Shaping a minibinder to the sheet of a lactoylglutathione lyase-like lyase

A surface that mixes aromatic rings, hydroxyls and charges sets a binder two tasks at once: to cover the nonpolar groups, and to leave no polar group stranded without water or a partner. The target here, a lactoylglutathione lyase-like lyase from Pseudomonadota, presents such a surface on its strands, bordered by loops rich in charged residues.

The target sequence is: MIGYTMVGTRDLLQAGEFYDPLMAGIGFERCYSDDVVISWGSKADESVARFFVGLPFDGKAASVGNGNMTAFRVDDAETIDRLHALSVQNGGSSEGKPGLRPQYGPGFYAAYIRDPDGNKIAFVCYDA

The starting design, a helical minibinder of 63 residues, is: MSLAEMYDEVQDLLDEIRRRAKEGGLSQEVAAEARQVAFGAMMDGTRESFEEALETLRELAAQ

The predicted pose of the binder on its target:
């Protein structure tokens, strides 16, 4: 369905250092980098959507759209707990501690963070 | 050539072209074209797009 997604950054090196361990924790690898973008996904599987972080094309400072969020599907609650803790340790912030969200379904387990640029990220498991 | 090997070669060619442009051995126009070619393949993500990008990047690197 989605070919790729992109969020903006003000500091590409910092964003790369933030996302590398998070993407590895959910099974993705860095696929590409240059002086304006970095991507993660799978070099082996064409069907895996890519996640990009980049400096805005217009050269202005990156900003966050109100209400925007990228949710990554994660295999289990233990991994979500680890990713949330790692995000907070590495310059992100918590927007919702890991836990069940029964209003979205009996097995819905999620955590929410902001990356160093303020982009909202979710980690979700549907059958925890 | 595997898709992973194509990713790596596109990345390596781009990195070399950018390095030579910084050192004055290639023009900034060549480096800008190389980046657009590499990025286009990375956006498309198909084997065919990588094959086309590799051909162009090898030509740019030969300048």

All structures and changes in binding described here are computed, not measured. Each mutant is made from, and compared with, the best design so far, called the template.

With tryptophan in place of Met42, the binder ranks far worse. The methionine, on the second helix, rests against the target's Tyr32, whereas the mutant cannot be placed on the target with confidence. The rigid indole may be too bulky for this spot.

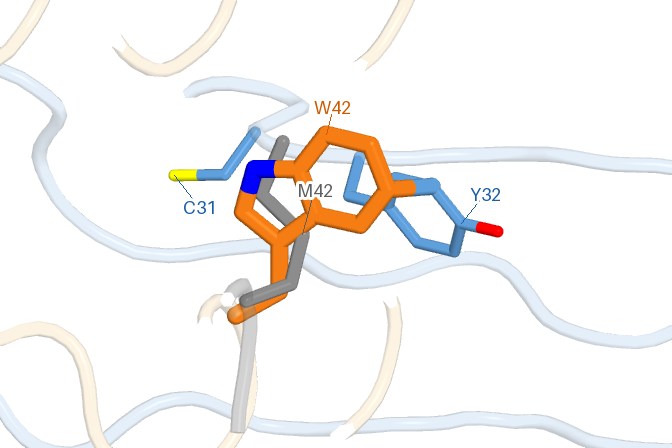
Tryptophan in place of Met42, near the target's Cys31 and Tyr32, with the old side chain gray, the new one orange and target residues blue. Throughout, dashed lines are the polar contacts of just the one model drawn; a bond that most other predictions lack is treated as absent in the text.

Methionine in place of Phe39, on the same helix, leaves predicted binding about the same. Like the ring, it lies against the target's Val37 and Phe52. It also reaches the target's Tyr32, which the binder's Ala38 stops touching. An aromatic ring seems unnecessary here, and the template is unchanged.

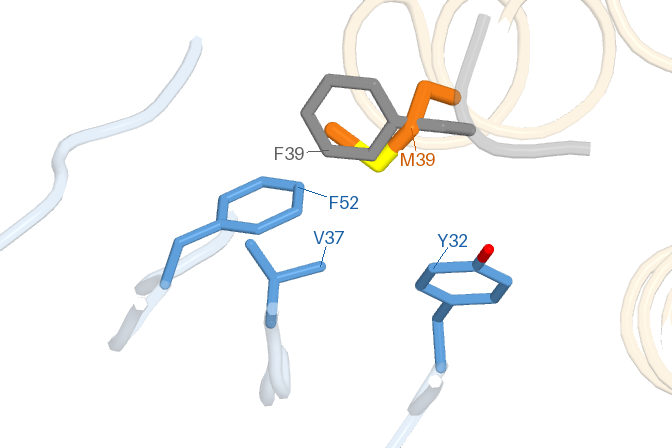
Methionine in place of Phe39, with the target's Tyr32, Val37 and Phe52.

Glutamate in place of Met42 gives a better predicted binder. It keeps methionine's contact with the target's Tyr32 and engages more of the sheet, lying against Phe52 and Arg50, hydrogen bonding to Ser39 and forming a salt bridge with Arg50. A carboxylate is costly to take out of water, but these polar partners plausibly repay that cost. Although the binder's Gln11 and Ala38 lose touch with the target's Tyr32, this mutant becomes the template.

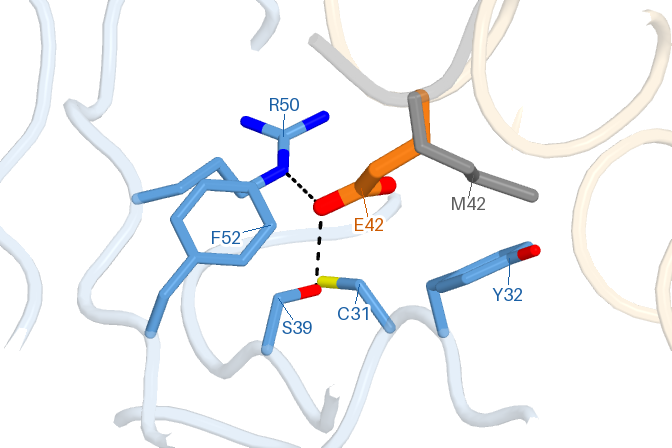
Glutamate in place of Met42, with the target's Tyr32, Ser39, Arg50 and Phe52.

The mutant with proline in place of Glu42 is expected to be a far weaker binder. No reliable complex emerges. Proline removes the carboxylate that engages the target's Ser39 and Arg50 and, lacking a backbone amide hydrogen, probably distorts the helix too.

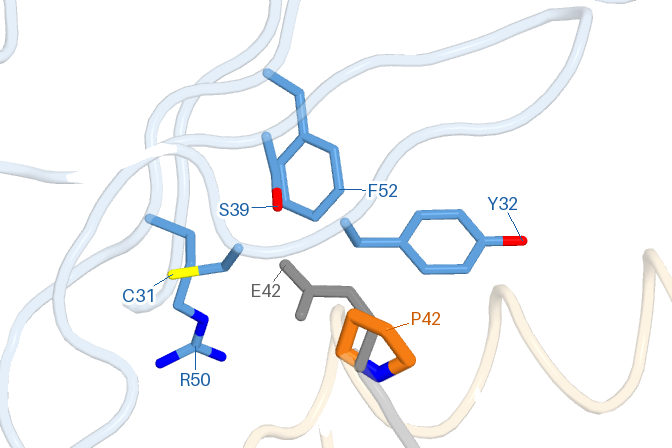
Proline in place of Glu42, with the target's Tyr32, Ser39, Arg50 and Phe52.

Tryptophan in place of Gln11, together with lysine in place of Gly45, ranks far worse. In the template, Gln11 on the first helix hydrogen bonds to the backbone of the target's Ser33, and Gly45, in a loop, just grazes the target's Glu46 and Arg50. The mutant has no trustworthy placement. A lost hydrogen bond or crowding at either site could be responsible.

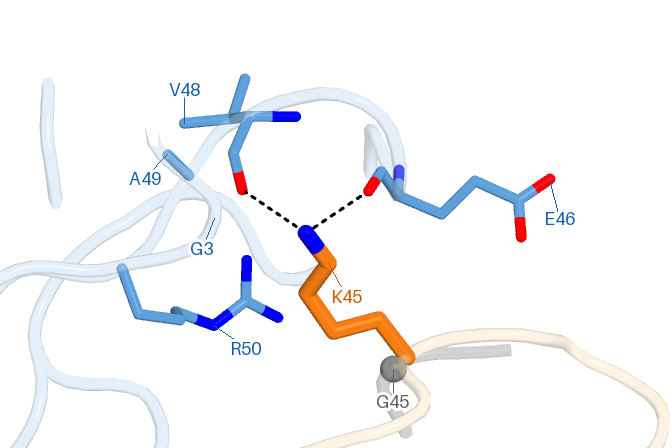
Lysine in place of Gly45, with the target's Glu46, Val48, Ala49 and Arg50.

With arginine in place of Tyr7, on the first helix, the design is predicted to bind more tightly. Both side chains lie against the target's Cys31 and Lys43, but tyrosine's hydrogen bond to the target's Arg50 gives way to two positive charges close together. That would normally be unfavorable, so the direct contacts do not explain the gain. The backbone of the binder's Met43 does regain a hydrogen bond to that same Arg50, which may help. Arg7 joins the template.

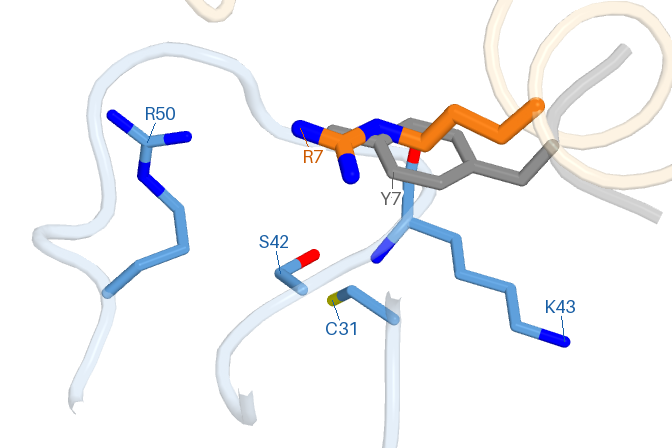
Arginine in place of Tyr7, with the target's Cys31, Lys43 and Arg50.

Glutamine in place of Leu3 makes a poorer predicted binder. Near the start of the first helix, leucine touches the target's loop residues Ala44 and Glu46. Glutamine adds a hydrogen bond to Glu46 but leaves Ala44, and the backbone bond from the binder's Met43 to the target's Arg50 disappears. A hydrogen bond that competes with water may be worth less than what is lost.

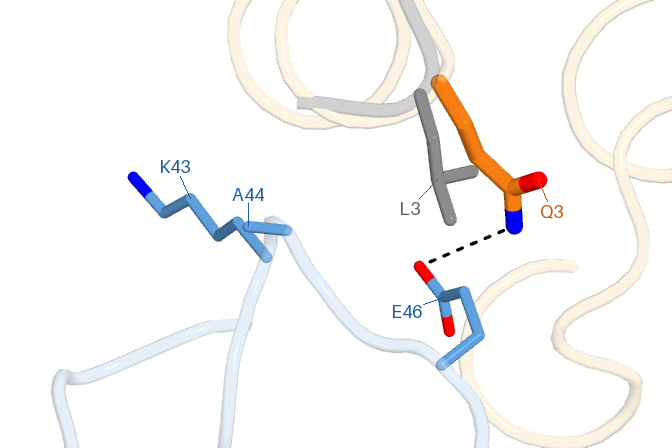
Glutamine in place of Leu3, with the target's Lys43, Ala44 and Glu46.

A mutant combining leucine in place of Phe39 with phenylalanine in place of Met43 ranks better. Leu39 keeps contact with the target's Tyr32 but gives up Val37. Phe43, a turn further along the helix, retains methionine's contacts with the target's Tyr4, Phe52 and Arg50, and adds Met6. Better nonpolar fit may underlie the gain, though neither swap can be credited alone. It comes even as the binder's Glu42 loses its salt bridge. Both swaps are carried forward.

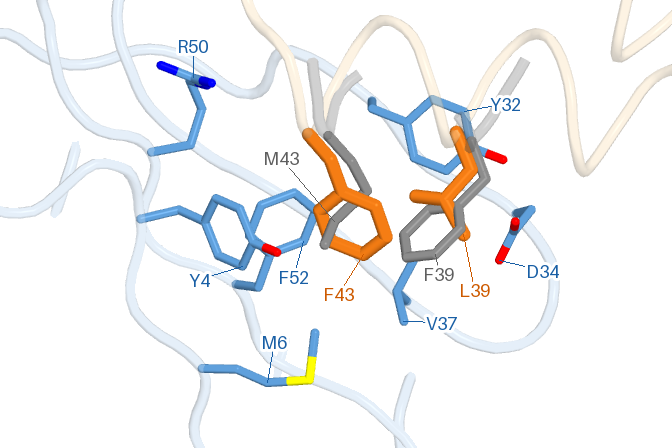
Leucine in place of Phe39 and phenylalanine in place of Met43, with the target's Tyr4, Met6, Tyr32, Val37 and Phe52.

Tyrosine in place of Phe50 makes no appreciable difference to the ranking. Neither ring, on the binder's third helix, is in steady contact with the target, so the added hydroxyl presumably has little to act on. The swap is not kept.

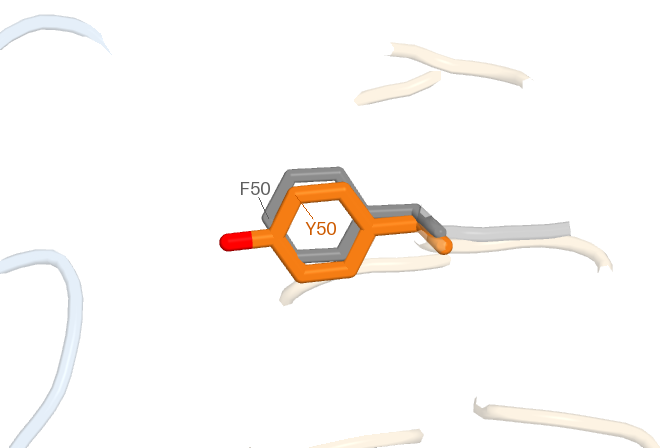
Tyrosine in place of the binder's Phe50, with no target residue near enough to be drawn.

With serine in place of Glu5 and methionine in place of Phe43, predicted binding is essentially level. Position 5, on the first helix, has no lasting target contact in either form. Met43 keeps the target's Tyr4 and the backbone bond to Arg50, but loses Met6 and Phe52. Unless the serine compensates, the ring's wider coverage matters less than it appears to, which hints that Leu39 contributes to the earlier gain. The template stands.

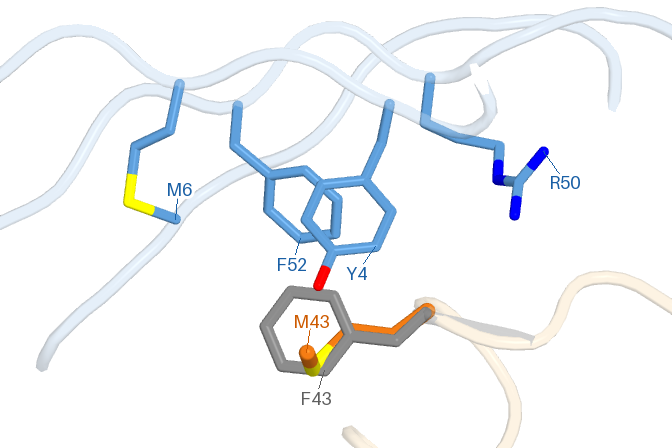
Methionine in place of Phe43, with the target's Tyr4, Met6, Arg50 and Phe52.

Lysine in place of Arg18, on the first helix, ranks alongside the template and is not adopted. It preserves the salt bridge to the target's Asp35, while arginine's contact with neighboring Asp34 goes at no evident cost.

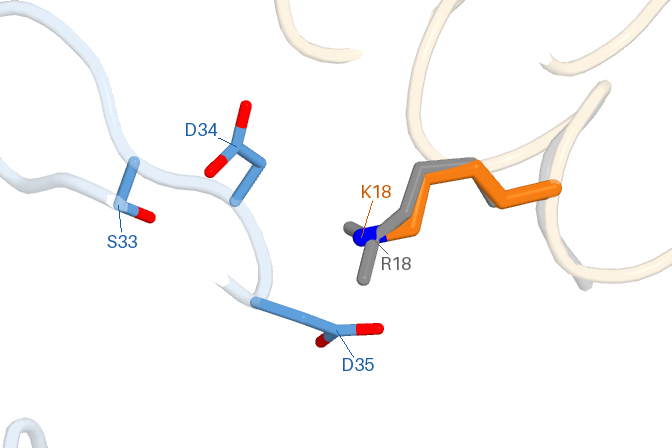
Lysine in place of Arg18, with the target's Ser33, Asp34 and Asp35.

Glutamate in place of Ala38 yields a far poorer predicted binder. The alanine, on the second helix, only brushes the target's Tyr32, and the mutant finds no dependable binding position. A long, charged side chain may lack both room and a partner beside that ring.

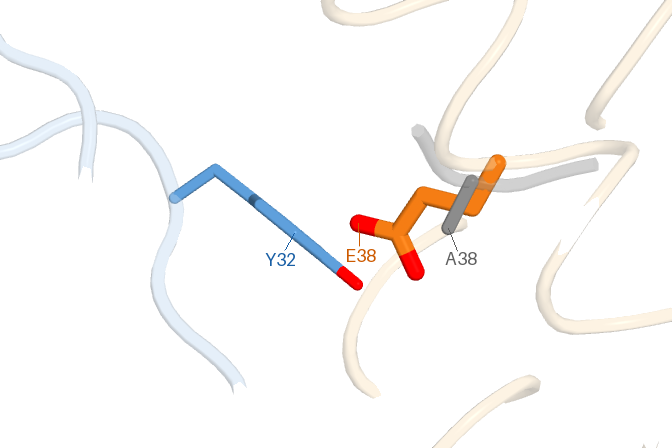
Glutamate in place of Ala38, with the target's Tyr32.

Glycine in place of Arg18 leaves the ranking much as it is. Both the contact with the target's Asp34 and the salt bridge to Asp35 vanish, suggesting that this charge pair contributes little, as is common where water can reach. The template keeps its arginine.

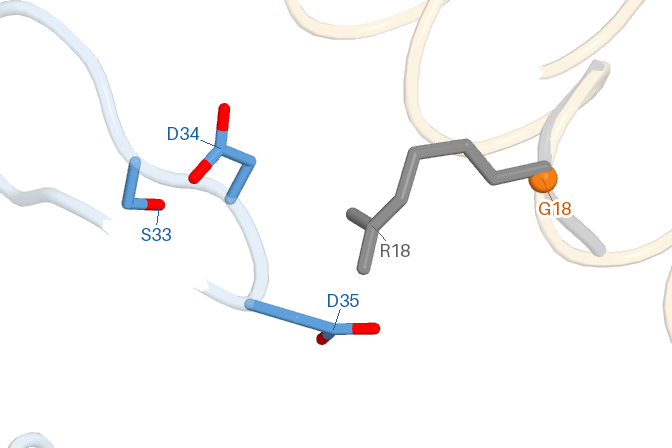
Glycine in place of Arg18, with the target's Ser33, Asp34 and Asp35.

Given alanine in place of Glu42 and leucine in place of Phe43, the design is predicted to bind more weakly. Ala42 touches only the target's Tyr32, losing Phe52 and the hydrogen bonds to Ser39 and Arg50. Leu43 gives up only the target's Met6. Since position 43 appears to tolerate methionine, the missing glutamate is the likelier cause, though this pair cannot prove it.

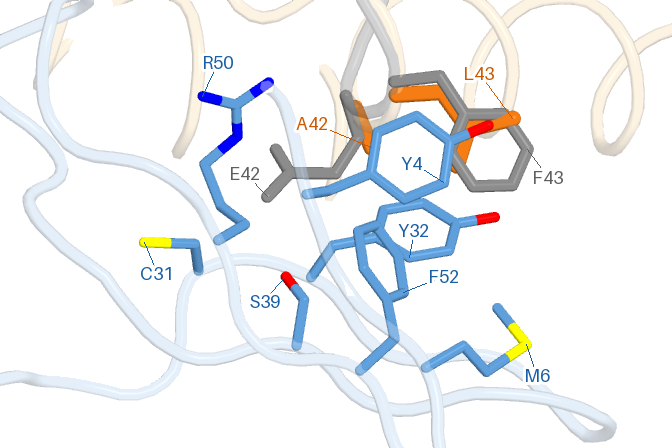
Alanine in place of Glu42 and leucine in place of Phe43, with the target's Tyr4, Met6, Tyr32, Ser39, Arg50 and Phe52.

The pairing of tryptophan in place of Leu3 with tyrosine in place of Arg18 ranks far worse. Trp3 keeps leucine's contact with the target's Glu46 and adds Lys43, while Tyr18 forfeits the salt bridge and scarcely reaches the target's Asp35. The binder's Glu42 even recovers its own salt bridge. These contacts do not account for so large a drop. Because glycine is tolerated at 18, a bulky ring at one position or both is more suspect than the lost charge.

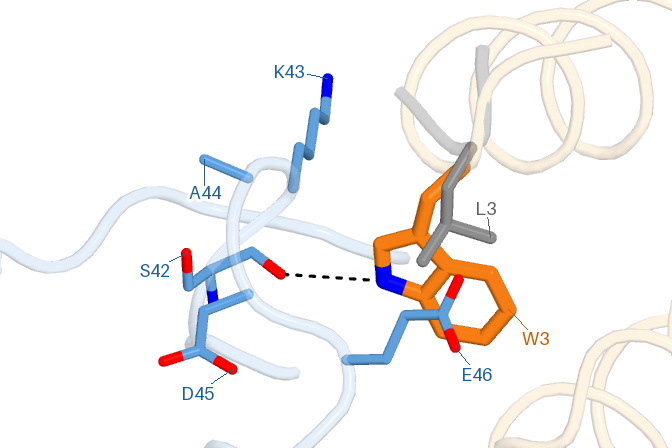
Tryptophan in place of Leu3, with the target's Lys43, Ala44 and Glu46.

With asparagine in place of Glu42, the mutant is expected to be a weaker binder. Like alanine, asparagine touches only the target's Tyr32, and the links to Ser39, Arg50 and Phe52 are gone. Polarity alone seems insufficient: the position probably needs glutamate's reach, its charge, or both.

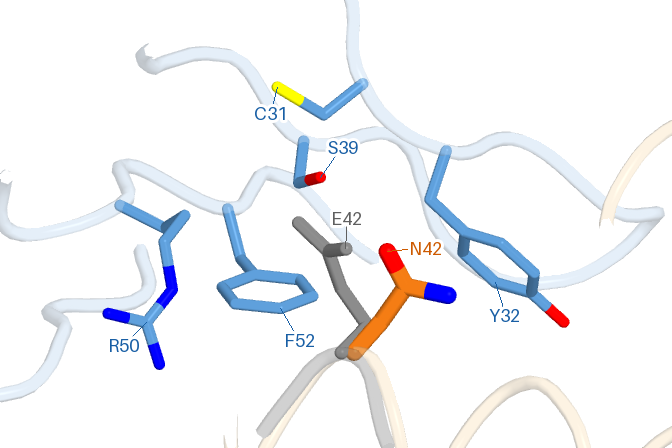
Asparagine in place of Glu42, with the target's Tyr32, Ser39, Arg50 and Phe52.

The best design carries arginine in place of Tyr7, leucine in place of Phe39, glutamate in place of Met42 and phenylalanine in place of Met43. It ranks far better than the start, and its interface is predicted with confidence.

Its sequence is: MSLAEMRDEVQDLLDEIRRRAKEGGLSQEVAAEARQVALGAEFDGTRESFEEALETLRELAAQ

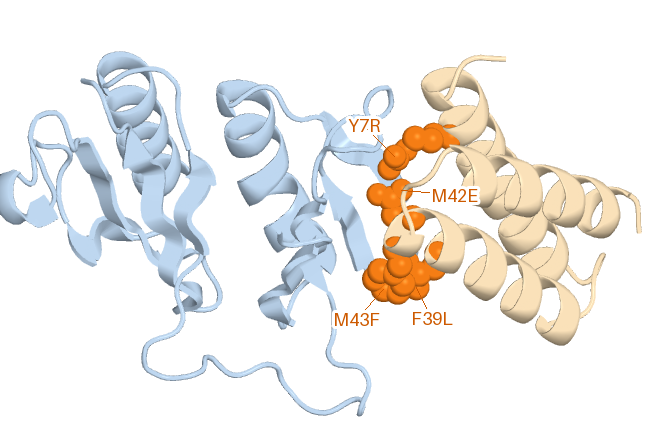
The final complex, with the target pale blue, the binder pale orange and the side chains that differ from the start as orange spheres.

The predictions favor a second helix that sets a glutamate among nonpolar side chains against the target's sheet. Glu42 is the clearest preference, reaching the target's Ser39 while lying against Tyr32 and Phe52; its salt bridge appears dispensable. Positions 39 and 43 suit hydrophobic residues, with leucine on the target's Tyr32 and phenylalanine, or perhaps equally methionine, on its Tyr4. On the first helix, the predictions prefer arginine to tyrosine at 7 and leucine to glutamine at 3, while 18 accepts arginine, lysine or glycine. The binder's Asp8, Leu14 and Arg35 also meet the target, at Lys43, Tyr32 and Asp34 respectively, but their importance is untested.

The predictions disfavor tryptophan, proline or a short side chain at binder position 42, and glutamate at 38. Paired swaps, which cannot single out a culprit, also warn against large rings at 3 and 18, and against enlarging Gln11 and Gly45.